Side-chain swaps in a minibinder against a bacterial OmpR/PhoB-type domain

The target was a bacterial OmpR/PhoB-type domain-containing protein.

Target sequence: MSLSRKQYDLIRILALHPSKVISHQQLLQEVWGQGYVQETQYLCVYVRQLRQKLEKDPASPRHLLTEPGVGYRLQSR

Starting binder sequence: SLAEIAREMIEIVKEILRLLRKSGLITREMRREFIREIFDEYLEIIKQQAEDDDDQEFFAKFKKEITKEKEEVEQAEN

Predicted starting complex, target first:
Amino acid sequence: MSLSRKQYDLIRILALHPSKVISHQQLLQEVWGQGYVQETQYLCVYVRQLRQKLEKDPASPRHLLTEPGVGYRLQSR
Amino acid sequence: SLAEIAREMIEIVKEILRLLRKSGLITREMRREFIREIFDEYLEIIKQQAEDDDDQEFFAKFKKEITKEKEEVEQAEN
Repeated sequence: MSLSRKQYDLIRILALHPSKVISHQQLLQEVWGQGYVQETQYLCVYVRQLRQKLEKDPASPRHLLTEPGVGYRLQSR
Repeated sequence: SLAEIAREMIEIVKEILRLLRKSGLITREMRREFIREIFDEYLEIIKQQAEDDDDQEFFAKFKKEITKEKEEVEQAEN
């Protein structure tokens, strides 16, 4: 099962800023556009979907991490 | 340091590509595009942060490493 366009765009943006927290607002703006900056629940769903595809244990992620109240980051370990 | 940032960038891309390839989540074309877009942007980021002669020498080495990594990933595409 391949990545959707949104899932791909999300991981691409996070990979451009390795180990840096990218805010919910920036991720929504970059992937969905300026009119979607309040749609954090869409982002949460896509992050969950990516974890299911990428993480060995999606409930205990090692690469796609949440920074509570702020955003997400992508790391190698 | 600039060297630590660059090493982490390469490690993240290699690990993410390994995960995506292992799970069959990307096509050959998507993988090639991901590598090209990400590594080219990494070169630009490191180039903009290089300030002195030691940084410029590091950038030259980093550019060679990125080019080698892009070729190795493309060749592993059998």

All structures and outcomes were computed, not measured, with each effect judged by comparing predicted interfaces.

The first candidate combined E8H in the binder's first helix with E37Y and Y42I in its second. The starting design, which served as the template, had no reliable placement on the target, so the old residues had no assignable partners. The candidate ranked worse and was dropped. It too lacked a dependable pose, leaving no contacts to explain the decline.

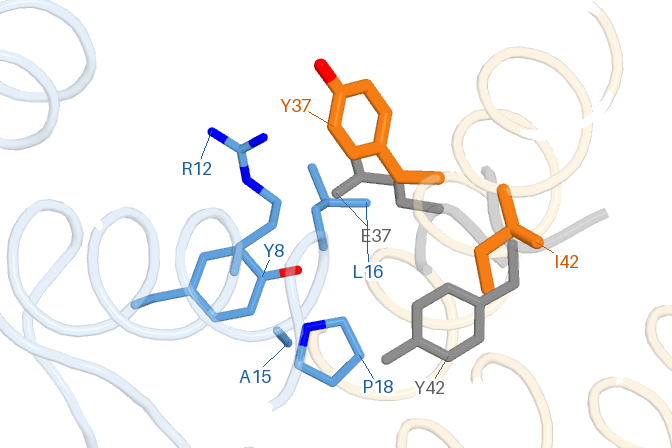
Y42I and E37Y near target Y8, R12, A15, L16 and P18, with old side chains gray, new ones orange and target residues blue. In every panel, a dashed line is a polar contact in that particular model; the discussion ignores those that don't recur across predictions.

F34L replaced an aromatic residue in the second helix, likewise without known partners. This candidate ranked better and became the template. The binder now docked confidently, with L34 against target Y8 and R12. Leucine probably fitted beside the tyrosine ring and the aliphatic stretch of the arginine more easily than the bulkier, rigid phenylalanine.

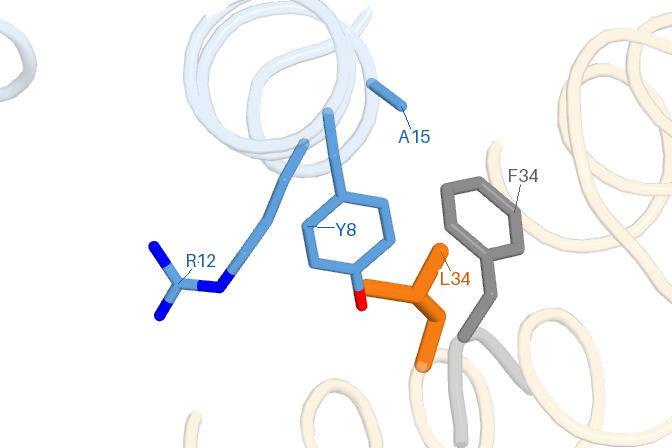
F34L with target Y8, R12 and A15.

M9I and S23Y came next, both in the first helix, where M9 had rested on target P18 and S23 on target L54. The pair ranked far worse, and the docking became uncertain. Tyrosine may have crowded a space suited to serine, or branched isoleucine may have lacked methionine's reach; the two effects could not be separated.

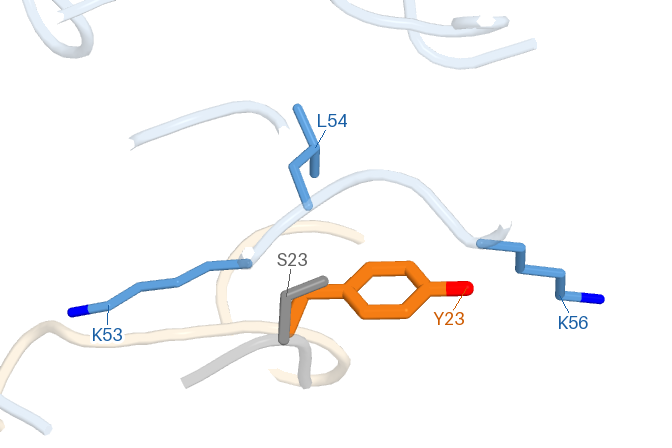
S23Y, laid onto the template's pose, with target K53, L54 and K56.

Another candidate carried I16V, I26M and I38V. Binder I16 had lain among target A15, P18, L74, Q75 and S76, and I38 against target L16, while I26, in the loop between the helices, had no consistent partner. The result ranked far worse, with no trustworthy placement. Each valine removed a carbon from a nonpolar contact and might have loosened it, but the loop swap could equally have been responsible.

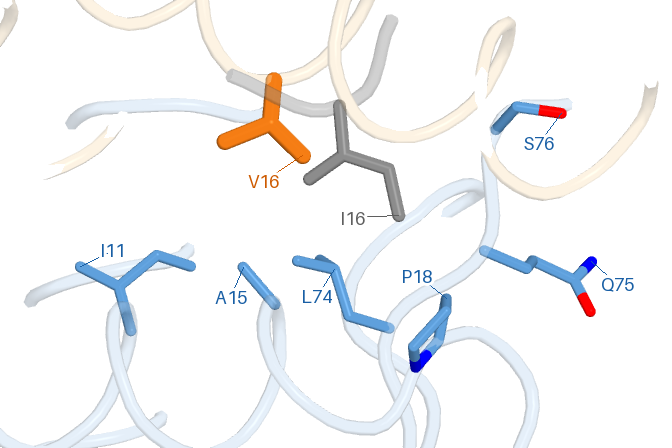
I16V with target I11, A15, P18, L74, Q75 and S76.

I16F alone put a ring in place of the isoleucine that sat between target A15, P18 and the L74 to S76 stretch. It ranked worse. The pose was no longer well defined, suggesting that this hollow could not readily accommodate a larger, flat side chain.

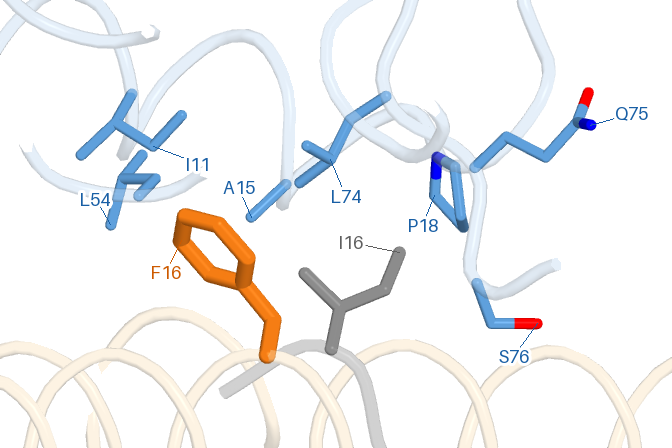
I16F with target A15, P18, L74, Q75 and S76 among the residues drawn.

L19T changed a first-helix leucine that had leaned on target L54 and H63. The candidate ranked far worse and lost its defined position. Threonine is shorter, partly polar and less favorable in a helix, so it probably covered this patch poorly.

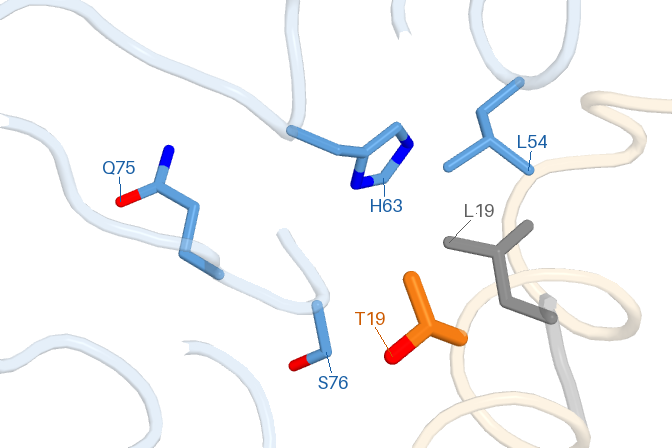
L19T with target L54, H63, Q75 and S76.

L34V was paired with E41K in the second helix. L34 had met target Y8 and R12, whereas E41 had only grazed target H17. Together they ranked far worse, and no reliable complex emerged. Valine may have been too short to reach leucine's partners, and lysine may have been unwelcome near target R12, but neither swap was tested alone.

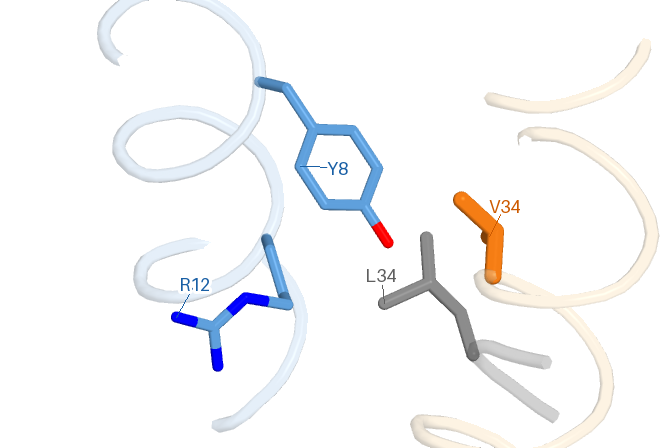
L34V with target Y8 and R12.

L20H, E37R and E41A were then combined. L20 had contacted target I11 and L54, E37 had formed a salt bridge with target R12, and E41 had brushed target H17. This set ranked far worse, leaving the binder's placement unresolved. A polar histidine on a hydrophobic patch and an arginine facing another arginine were both plausible causes.

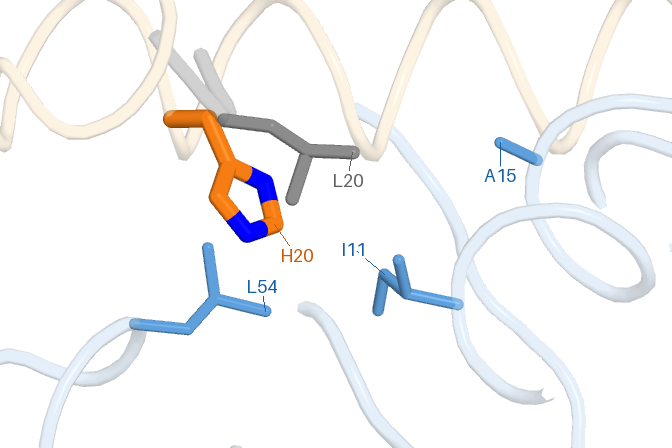
L20H, laid onto the template's pose, with target I11, A15 and L54.

I26M was next tested by itself, at the loop position that had no lasting contact with the target. It ranked far worse, and the pose became unreliable. Interface contacts did not explain this, although isoleucine may have helped hold the loop in shape. The result also meant that the earlier decline with I16V and I38V could not be pinned on the valines.

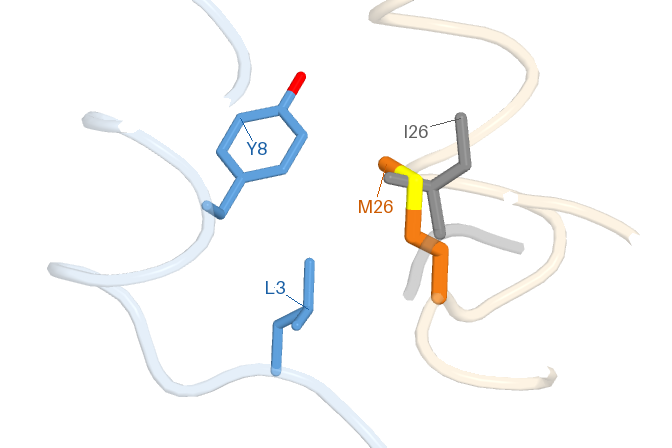
I26M with target L3 and Y8.

Y42L replaced a second-helix tyrosine that had made only glancing contact with target L16 and P18. The swap ranked worse, with no dependable docking. Such light contacts explained little, though the ring or its hydroxyl may have helped seat this part of the helix.

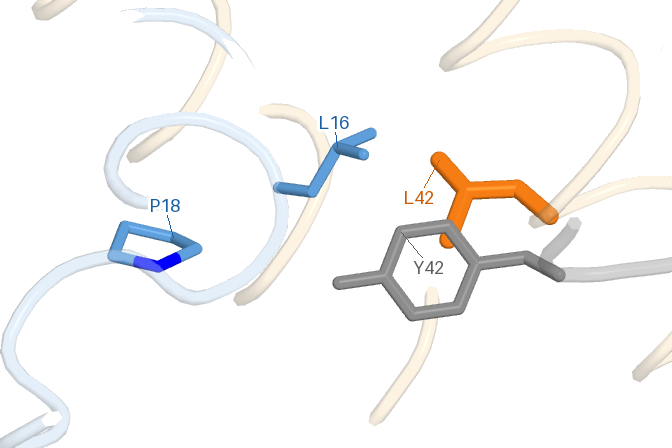
Y42L with target L16 and P18.

E15K and Y42F altered one residue in each helix. Binder E15 had lain against target S76, and Y42 at the fringe of target L16 and P18. The candidate ranked far worse and could not be placed with confidence. Lysine may have been repelled by nearby target R77, while phenylalanine lacked tyrosine's hydroxyl; either change could have mattered.

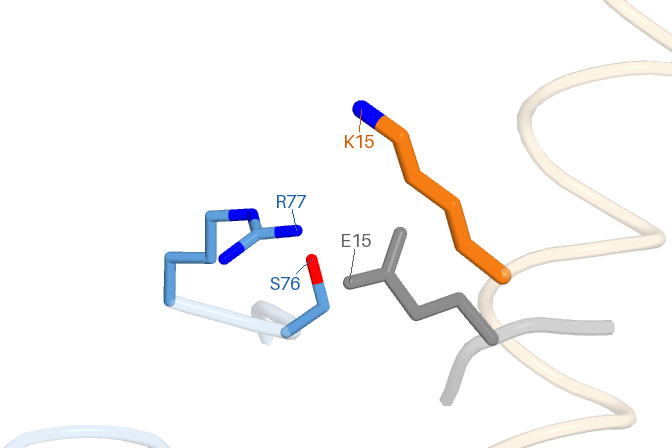
E15K, laid onto the template's pose, with target S76 and R77.

M30V and E41D shortened two residues of the second helix. M30 had rested on target Y8, and E41 had skimmed target H17. Again the outcome ranked far worse, without a settled pose. Valine and aspartate both reach less far and favor helices less than the residues they replaced, so lost contact or a less stable helix might have been responsible.

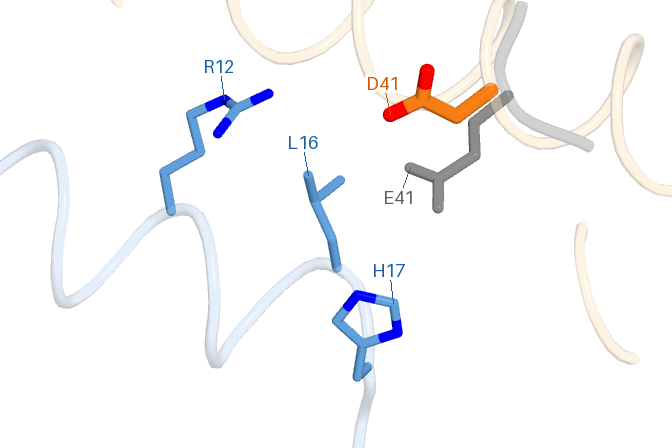
E41D, laid onto the template's pose, with target R12, L16 and H17.

L20F enlarged the first-helix residue that had sat against target I11 and L54. It ranked far worse, and the docking lost definition. Since phenylalanine kept the position hydrophobic, the likely problem was shape, consistent with the decline of the candidate that carried a histidine ring there.

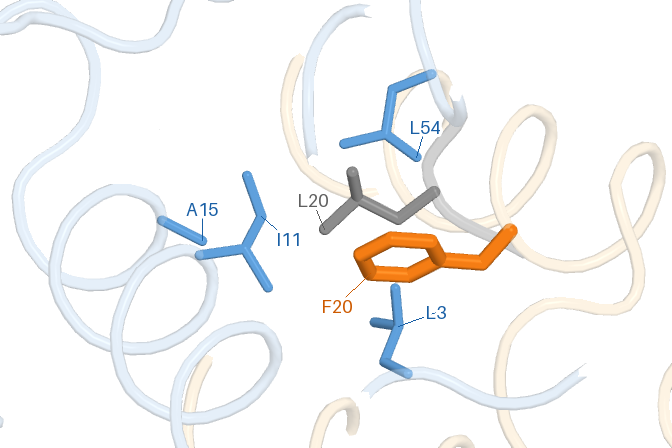
L20F with target L3, I11, A15 and L54.

S23Q was combined with I26R. S23 had touched target L54, and I26 had no regular partner. The pair ranked far worse and gave no credible placement. As in the earlier candidates altered at these positions, crowding at 23 or a disturbed loop at 26 was possible, though the contacts could not decide between them.

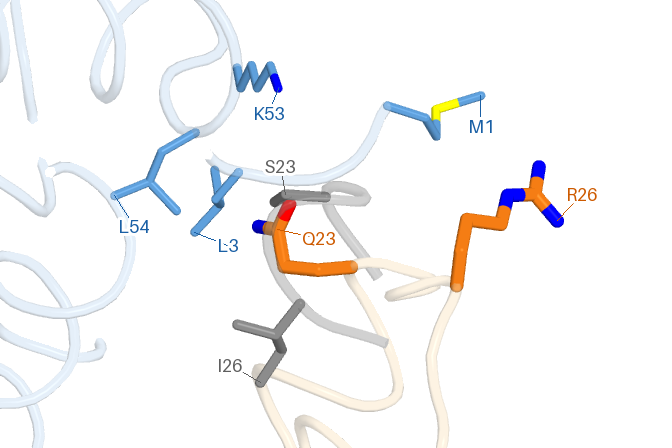
S23Q and I26R, laid onto the template's pose, with target M1, L3, K53 and L54.

I12Q, L25I and M30Q spanned the first helix, the loop and the second helix. Binder I12 had contacted target P18, L25 had nestled against target L3, K53 and L54, and M30 had lain on target Y8. This candidate ranked better and replaced the F34L design as the template. All three positions kept their partners, and Q12 added a hydrogen bond to target S19.

Elsewhere, binder I38 gained contact with target A15, E41 reached target L16, and Y42 formed a hydrogen bond to the backbone of that leucine. Binder I16 lost target A15, and L20 lost target I11. The binder seemed to have shifted toward closer engagement of its second helix, but no single swap could be credited.

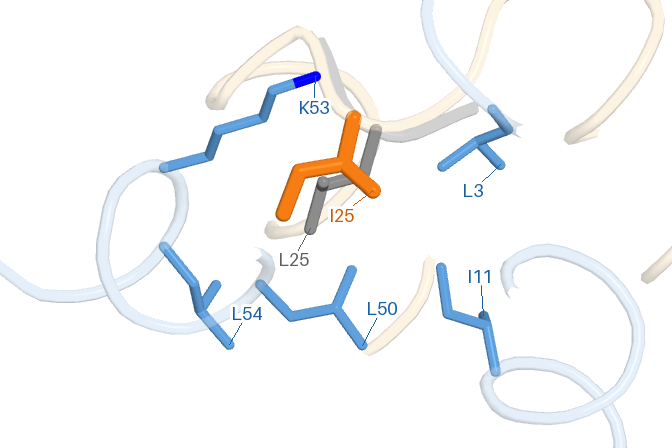
L25I with target L3, I11, L50, K53 and L54.

Q12N and I25V each trimmed a carbon from the new template. Q12 had touched target P18 and hydrogen-bonded to target S19, while I25 had met target L3, K53 and L54. The pair ranked better and was kept. N12 retained P18 but not the hydrogen bond, so that bond was apparently dispensable, and V25 kept the same partners. Binder I16 regained target A15 and L20 regained target I11, while V13 lost target P18. The smaller side chains, separately or together, may have let the first helix settle more snugly.

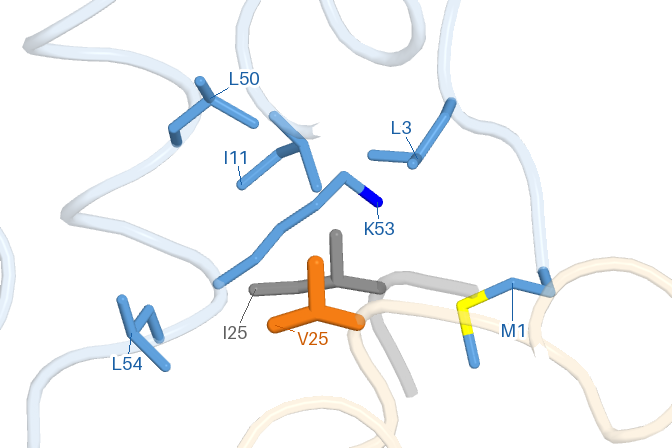
I25V with target L3, I11, K53 and L54 among the residues drawn.

That candidate was the best overall. Carrying I12N, L25V, M30Q and F34L relative to the start, it ranked far better than the starting design and had a confidently predicted interface.

Final binder sequence: SLAEIAREMIENVKEILRLLRKSGVITREQRRELIREIFDEYLEIIKQQAEDDDDQEFFAKFKKEITKEKEEVEQAEN

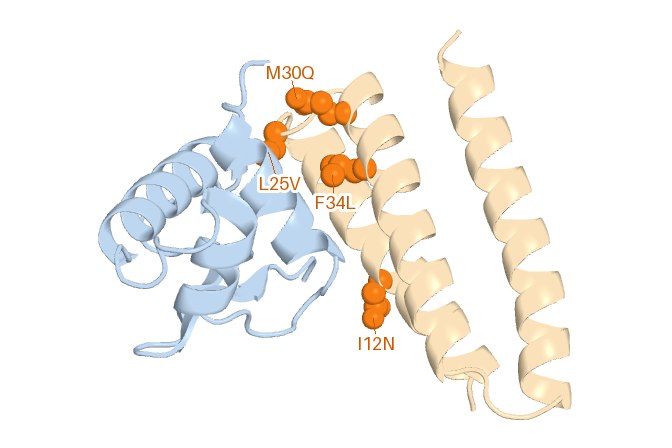
The whole final complex, with the target pale blue, the binder pale orange and the side chains that differ from the start as orange spheres.

The predictions favored medium-sized aliphatic side chains at the center of the interface. On the first helix, these were I16 against target A15, P18 and L74 to S76, L19 against target L54 and H63, and L20 against target I11. The loop placed V25 on target L3, K53 and L54. The second helix set L34 against target Y8 and R12, and I38 against target A15 and L16.

Around that center, the best model used polar residues, though most were never tested singly. Binder E37 formed a salt bridge with target R12, and E15 formed one with target R77 while hydrogen-bonding to target S76. Y42 bonded to the backbone of target L16, with E41 against the same residue, and N12 and Q30 covered target P18 and Y8 respectively.

The predictions argued most directly against phenylalanine at binder positions 16, 20 and 34, threonine at 19 and leucine at 42. They also favored keeping I26, despite its lack of steady target contact. Less certainly, because the swaps came in groups, they disfavored larger residues at 23 and positive charges at 15, 37 and 41.